The target was a response regulator receiver domain-containing protein from Propionibacteriales.

Target sequence: MIRVLVVDDHEFFRDCLVSLVEGSADFEVVGQCADGAEVVEAVAALRAEIVLMDVRMTQVSGIEATAMLHREHPTARVVMLTCEAGDSSRAAARAHGAVGYLVKGSSHDLVLAALRRVALGGTAWPEDLADLGAVPLS

Starting nanobody, numbered sequentially: EVQLVESGGGLVQPGGSLTLSCAASGFTSSNYIAAWYRQAPGKKRELVAGVESAGGTIYMDSVKGRFTISRDNAKNSVYLQMNSLRAEDTAVYYCAAYDFREDDKDYWGQGTLVTVSS

Computed backbone of the complex, before any changes:
């Protein structure tokens, strides 16, 4: 099972995301963070392989946390999942080492497809997922 | 202002059924996730079921097959059909919603009590 860390400052959304990921036989949620400030230590302690990361958080943003992970734990794969749909936020995430970018409100199937793609060593940017979104996985 | 108002709680015997309703007002679109949480006395609040705007659903394992969450986007209403109720389902049930707009927030109702007792 691939070890996933979920990072979002909204308790409700974080709970829903945890339930979605744990509903898959491929993934295990090994921990949760409410702010980017907690992420580097959590990745190390929990040996997280994929990080689902929100952008807007109070103390340390997801972009900042991604940059820190890229330096400290470069094998951890970061996928952004956020309300920020703008090109500048996506470009900043990519520049700081993220491997995917999803907008909140994406379907359950699209989120899981993105995680599977990243688990296999791929990327999950909008251009990558357009191909997967057209094809049912079963 | 976004408001969530729960209704339908009450006293029911083991094996009985209840339908909880959540009237959501103040949303400008149906782009939100809705859920039911519950909190039993002395316990931590826990997610029971969730439904996204496109209709995808999530359930906790102990209610799977017994509870059904649904939504009516035209009415901005969310429902929880609870069947085969057990004493351990006794709790205050809260409707919750998450809005995908920028500067998004969690919204919570005030709760409705469900008591399962003989």
């Amino acid at each position: 099972m691939i070890r996933v860390l979920v990072v979002d400052d909204h308790e409700f959304f974080r709970d829903c995301l945890v339930s979605l990921v744990e509903g898959s036989a491929d993934f295990e949620v090994v921990g949760q963070c409410a702010d980017g400030a907690e992420v580097v230590e959590a990745v190390a302690a929990l040996r997280a392989e994929i990080v689902l990361m929100d952008v807007r958080m109070t103390q340390v943003s997801g972009i900042e946390a991604t940059a820190m992970l890229h330096r400290e734990h470069p094998t951890a794969r970061v996928v952004m999942l956020t309300c920020e749909a703008g090109d500048s936020s996506r470009a900043a995430a990519r520049a700081h080492g993220a491997v995917g970018y999803l907008v909140k409100g994406s379907s359950h199937d699209l989120v899981l497809a993105a995680l599977r793609r990243v688990a296999l060593g791929g990327t999950a940017w909008p251009e990558d997922l357009a191909d997967l979104g057209a094809v049912p996985l079963s | 202002e976004v408001q969530l108002v729960e209704s339908g709680g009450g006293l029911v015997q083991p094996g009985g059924s209840l339908t909880l309703s959540c009237a959501a007002s103040g949303f400008t679109s149906s782009n939100y996730i809705a859920a039911w949480y519950r909190q039993a006395p002395g316990k931590k609040r826990e997610l029971v079921a969730g439904v996204e705007s496109a209709g995808g659903t999530i359930y906790m394992d102990s209610v799977k097959g017994r509870f059904t969450i649904s939504r009516d986007n035209a009415k901005n209403s969310v429902y929880l059909q609870m069947n085969s109720l057990r004493a351990e389902d006794t709790a205050v049930y809260y409707c919750a919603a998450y809005d995908f707009r920028e500067d998004d927030k969690d919204y919570w109702g005030q709760g409705t009590l469900v008591t399962v007792s003989s």

Every structure and binding outcome here came from prediction, not measurement.

## Step 1: Positions 52, 56 and 98

The binder changes were glutamate 52 to arginine, glycine 56 to tyrosine and tyrosine 98 to asparagine. Glu52 had hydrogen-bonded to target His108, Gly56 had no consistent partner, and Tyr98 had lain against target His10, Phe12, Phe13 and Lys104.

The prediction: a worse binder. No reliable complex emerged, so the three effects could not be separated.

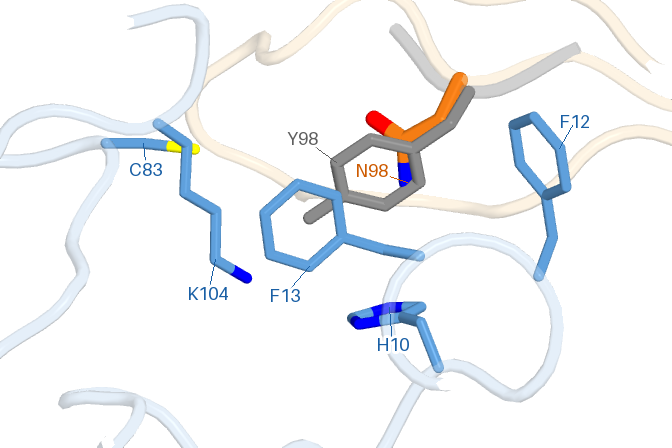
Tyrosine 98 to asparagine near target His10, Phe12 and Phe13, with the old side chain gray, the new orange and target residues blue. Each close-up shows one of several predicted models, with close polar atoms joined by dashes; some don't hold up in repeat predictions, and the text doesn't count them.

## Step 2: Position 98

Changing tyrosine 98 to phenylalanine removed only the hydroxyl from a CDR3 residue that had hydrogen-bonded to target Lys104.

Built into the parent sequence, it loosened predicted binding. The binding mode was uncertain, but a bare ring apparently could not replace tyrosine in this background.

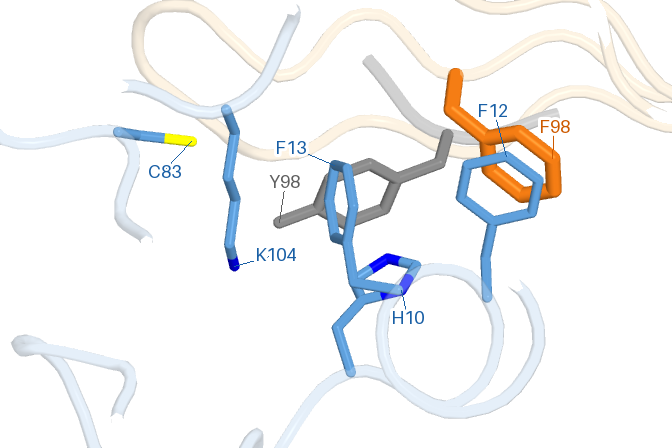
Tyrosine 98 to phenylalanine near target His10, Phe12 and Lys104.

## Step 3: Position 35

Alanine 35 to lysine altered a CDR1 residue resting against target Phe12.

Relative to the parent sequence, modelled binding deteriorated. No dependable pose resulted; a long, charged side chain probably fitted poorly beside that ring.

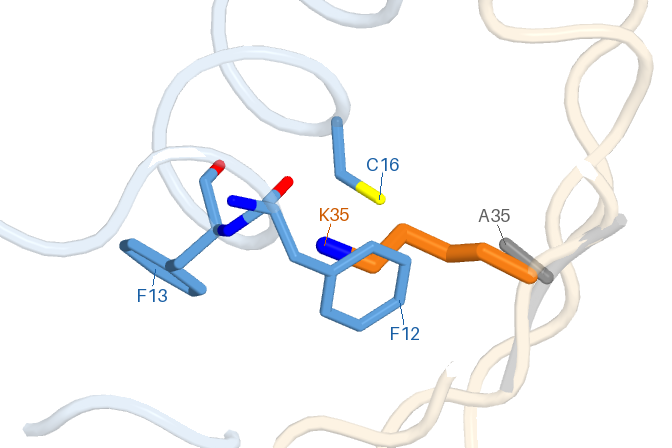
Alanine 35 to lysine, overlaid on the parent's pose, near target Phe12, Phe13 and Cys16.

## Step 4: Position 106

Aspartate 106 to glutamine replaced a CDR3 residue that had touched target His10 and Phe12 and hydrogen-bonded to the backbone of Glu11 and Phe12.

The computed result was a worse binder. Its contacts were unresolved, though a neutral amide may suit that backbone less than a carboxylate does.

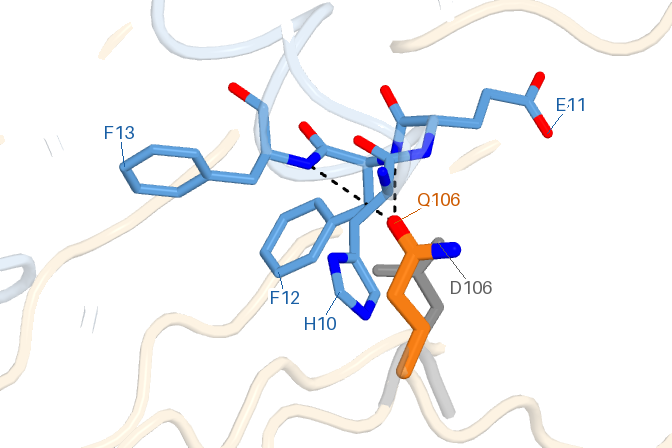
Aspartate 106 to glutamine near target His10, Glu11 and Phe12.

## Step 5: Positions 104 and 106

Aspartate 104 to glutamate came with aspartate 106 to glutamate. Both CDR3 aspartates had touched target His10, and Asp104 had also met target Cys83 and formed a salt bridge with target Lys104.

Together they greatly tightened predicted binding, giving a new parent sequence. Binder Glu104 kept the bridge and now pressed against target Lys104, despite nearing the like-charged Asp8 and Asp54. Binder Glu106 touched only target Phe12, while Leu47 gained target Cys16 and Tyr98 stopped packing against target Lys104. Longer acids may have seated the loop better, but neither change could be credited alone.

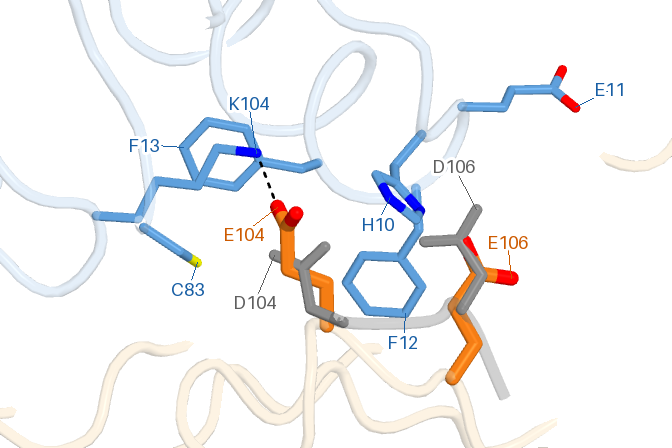
Aspartates 104 and 106 to glutamate near target His10, Phe12, Cys83 and Lys104.

## Step 6: Positions 33 and 106

Isoleucine 33 to valine accompanied glutamate 106 to aspartate. Both binder residues had contacted target Phe12, and Ile33 also Phe13.

Expected binding deteriorated sharply, leaving no trustworthy pose. Each side chain lost a carbon, and either might have fallen short of its partners.

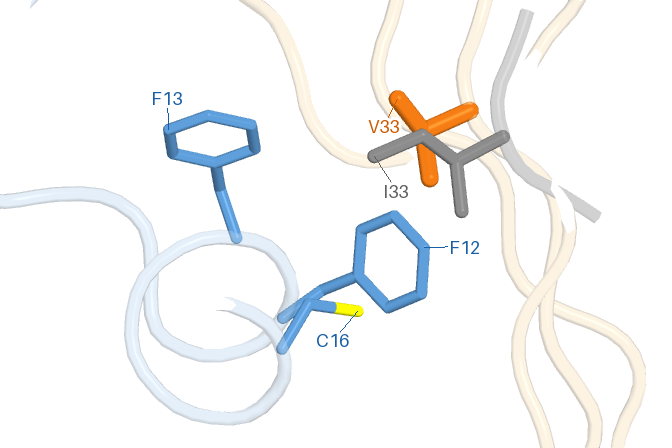
Isoleucine 33 to valine near target Phe12, Phe13 and Cys16.

## Step 7: Position 52

Glutamate 52 to leucine replaced a CDR2 residue that had leaned on target His108 and hydrogen-bonded to its backbone.

The prediction: a far worse binder. It could not be placed reliably, plausibly because leucine's side chain cannot accept that hydrogen bond.

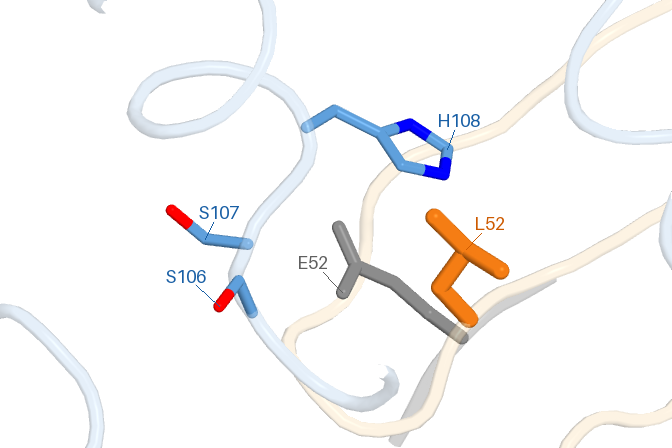
Glutamate 52 to leucine, overlaid on the parent's pose, near target Ser107 and His108.

## Step 8: Positions 58, 59 and 100

This step combined isoleucine 58 to leucine, tyrosine 59 to asparagine and phenylalanine 100 to methionine. Binder Ile58 had covered Cys16, Ser19 and Leu20 on a target helix, Tyr59 had grazed Ser19, and Phe100 had spanned target Phe13, Cys83, Lys104 and Gly105.

In the parent sequence, the trio greatly loosened modelled binding and gave no credible complex. Losing the broad Phe100 ring was a possible cause, never tested alone.

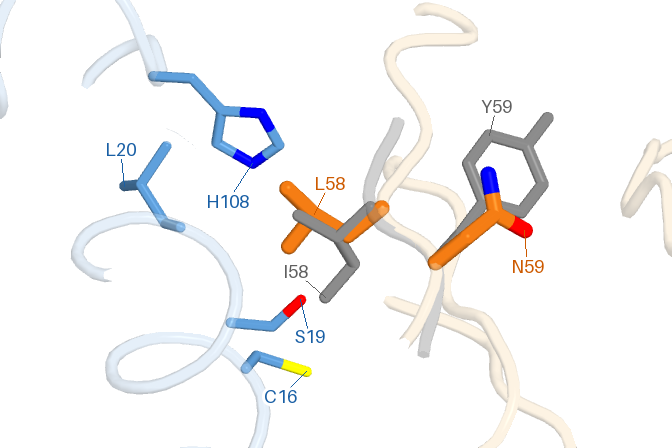
Isoleucine 58 to leucine and tyrosine 59 to asparagine near target Cys16, Ser19 and Leu20.

## Step 9: Position 57

Threonine 57 to alanine trimmed a CDR2 residue that had only brushed target His108.

Predicted binding improved, and the change was carried forward. Ala57 remained peripheral, but binder Ile33 gained target Cys16, Glu52 gained target Ser107, and Tyr98 hydrogen-bonded to target His10. The benefit was probably indirect, with the smaller residue letting the binder settle differently.

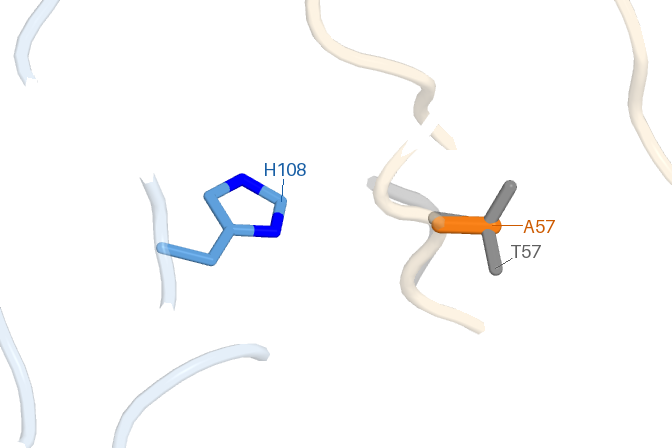
Threonine 57 to alanine near target His108.

## Step 10: Position 52

Glutamate 52 to aspartate shortened the binder acid lying against target Ser107 and His108.

The computed verdict: a far worse binder. Asp52 kept the backbone hydrogen bond to target His108 but lost Ser107. Binder Ile33 and Ile58 lost target Cys16 and Ser19, respectively, although CDR3 gained contacts. Holding the bond with a shorter side chain may have shifted the binder against the helix.

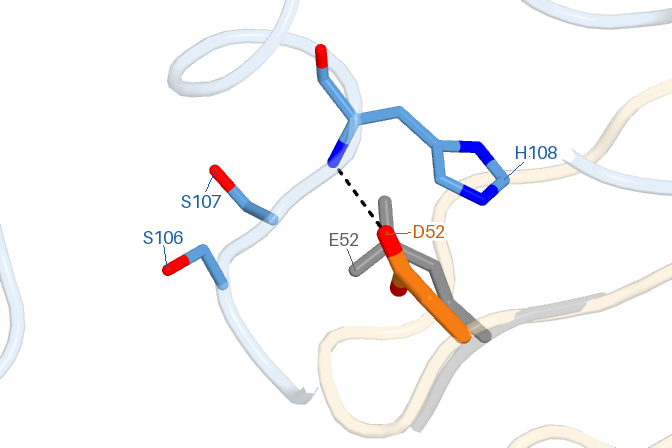
Glutamate 52 to aspartate near target Ser107 and His108.

## Step 11: Position 58

Isoleucine 58 to valine shrank the CDR2 residue facing target Cys16, Ser19 and Leu20.

The change roughly preserved predicted binding and was not kept. Val58 held target Ser19 and Leu20, suggesting that reaching Cys16 from here was dispensable.

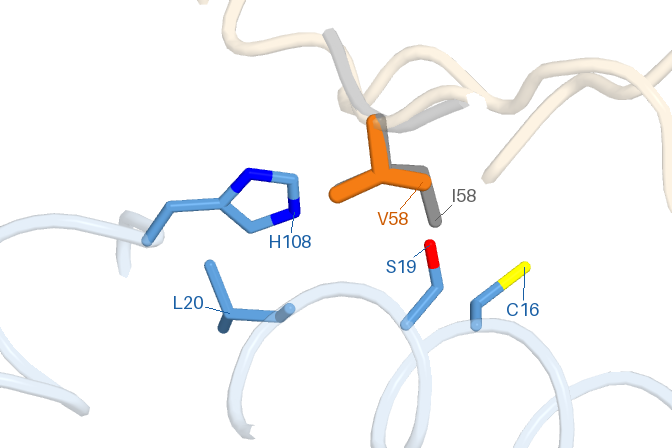
Isoleucine 58 to valine near target Cys16, Ser19 and Leu20.

## Step 12: Positions 33, 52 and 102

Isoleucine 33 to leucine joined glutamate 52 to aspartate and glutamate 102 to methionine. Binder Ile33 had touched target Phe13 and Cys16, Glu52 had met target Ser107 and His108, and Glu102 had skimmed target Arg56.

Modelled binding persisted about unchanged, and the parent sequence stayed. Leu33 added target Phe12, Asp52 again missed target Ser107, and Met102 had no stable partner. The backbone of binder Gly56 hydrogen-bonded to target His108. Since Asp52 alone had been costly, its companions apparently compensated, perhaps through Leu33's wider packing.

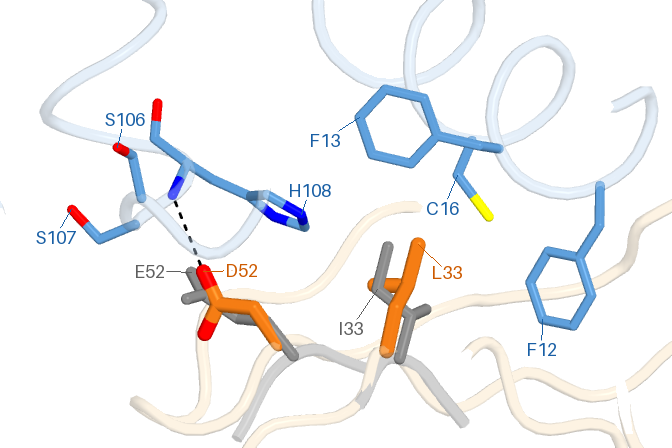
Isoleucine 33 to leucine and glutamate 52 to aspartate near target Phe12, Cys16 and His108.

## Step 13: Position 58

Isoleucine 58 to phenylalanine put a ring where the binder had met target Cys16, Ser19 and Leu20.

The prediction was a worse binder. Phe58 traded target Leu20 for His108, while binder Leu47 lost target Cys16 and Glu52 lost target Ser107. The extra bulk likely disturbed neighboring packing.

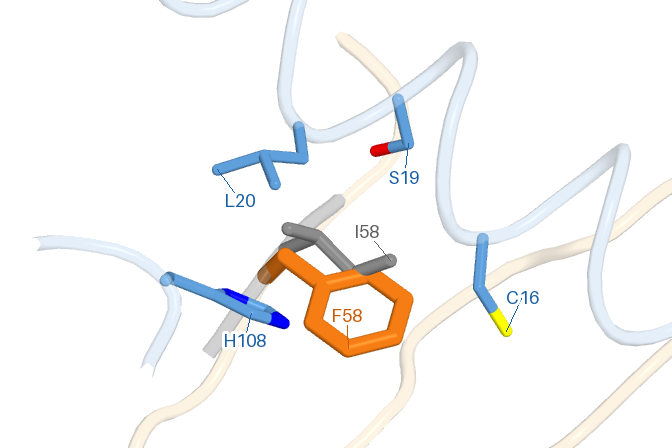
Isoleucine 58 to phenylalanine near target Cys16, Leu20 and His108.

## Step 14: Positions 33, 58 and 98

Isoleucine 33 to leucine and isoleucine 58 to phenylalanine came with tyrosine 98 to leucine. Both binder isoleucines had touched the target helix around Cys16, while Tyr98 had contacted target Phe12 and Phe13 and hydrogen-bonded to His10.

Introduced together, they loosened expected binding. Leu33 kept its predecessor's partners, but Phe58 again missed target Leu20, and Leu98 lost target His10. Phe58, unfavorable alone, was the likeliest cause.

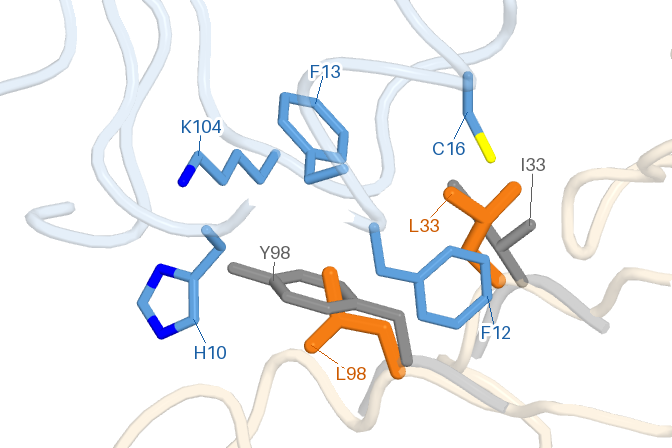
Tyrosine 98 and isoleucine 33 to leucine near target His10, Phe12, Phe13 and Cys16.

## Step 15: Positions 33, 53 and 98

Isoleucine 33 to leucine and tyrosine 98 to leucine came with serine 53 to arginine. Binder Ile33 and Tyr98 had shared target Phe13, whereas Ser53 had no consistent contact.

Predicted binding improved, and all three entered the parent sequence. Both leucines covered target Phe12 and Phe13, with Leu33 also on Cys16 and Leu98 on His10. Arg53 merely grazed target Gly105 and Val135. The leucines may have fitted this nonpolar patch well enough to make tyrosine's hydroxyl unnecessary, though no change was isolated.

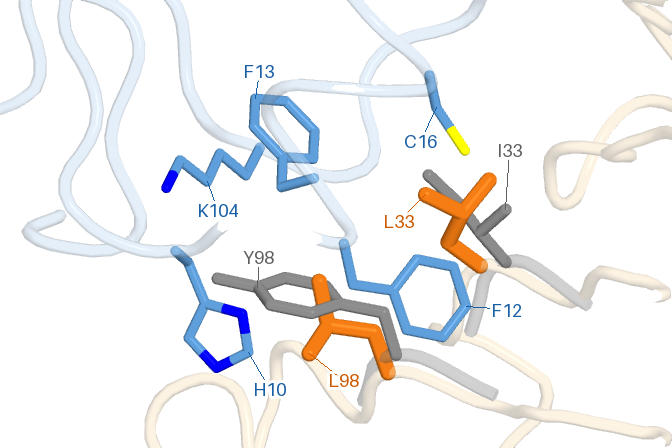
Tyrosine 98 and isoleucine 33 to leucine beside target His10, Phe12, Phe13 and Cys16.

## Step 16: Position 96

Alanine 96 to methionine enlarged a CDR3 residue tucked against target Phe12.

The modelled outcome: a far worse binder. No reliable pose was found; as at binder position 35, there was probably little spare room.

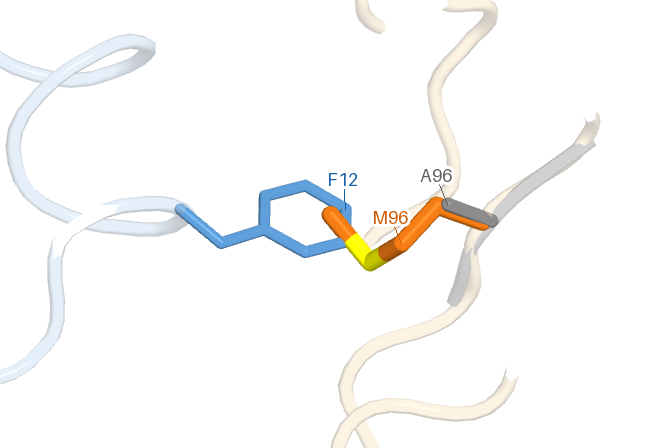
Alanine 96 to methionine, overlaid on the parent's pose, near target Phe12.

## Step 17: Positions 59 and 106

Tyrosine 59 to phenylalanine accompanied glutamate 106 to methionine. Binder Tyr59 had brushed target Ser19, while Glu106 by now touched target Phe12 and hydrogen-bonded to His10.

Computed binding deteriorated greatly. Phe59 made no lasting contact, and Met106 retained only target Phe12. Losing the acid seemed the likelier cause, echoing step 4.

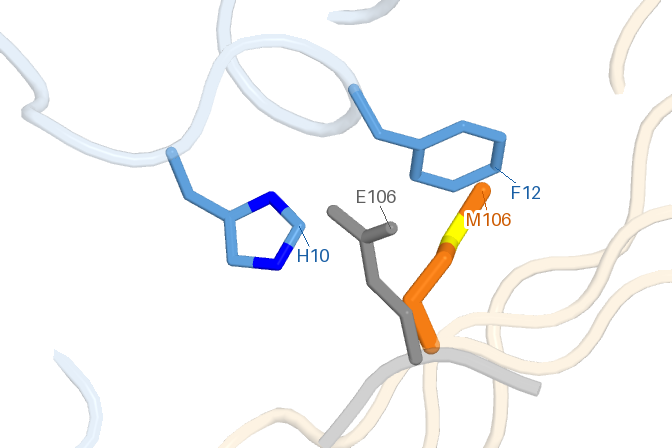
Glutamate 106 to methionine near target His10 and Phe12.

## What the predictions favored

The best design carried the changes from steps 5, 9 and 15 and was predicted to bind far better than the start.

Final sequence: EVQLVESGGGLVQPGGSLTLSCAASGFTSSNYLAAWYRQAPGKKRELVAGVERAGGAIYMDSVKGRFTISRDNAKNSVYLQMNSLRAEDTAVYYCAALDFREDEKEYWGQGTLVTVSS

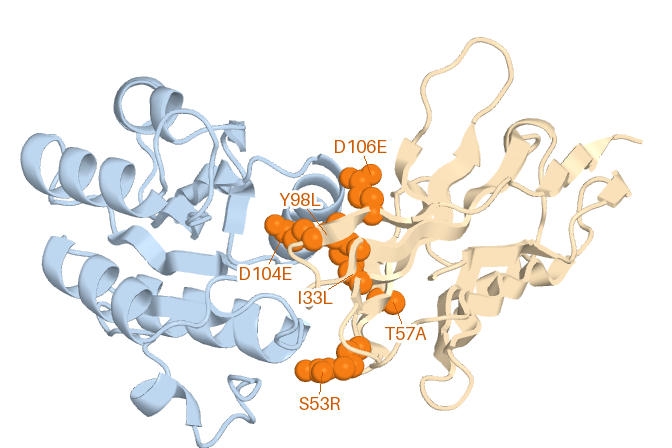
The final complex, with the target pale blue, the binder pale orange and changed side chains as orange spheres.

The predictions favored close nonpolar packing around target Phe12 and Phe13, supplied by binder Leu33, Leu98 and Phe100 and the small Ala35 and Ala96. Along the same helix, they favored isoleucine or valine at binder position 58. Framework Tyr37 and Leu47, never varied, met target Asp15.

The favored polar anchors were binder glutamates: Glu52 at the backbone of target His108, Glu104 bridging to target Lys104, and Glu106 at target His10. Alanine was preferred to threonine at peripheral binder position 57. The predictions argued against long side chains at binder positions 35 and 96, phenylalanine at 58, and removing the acids at 52 or 106.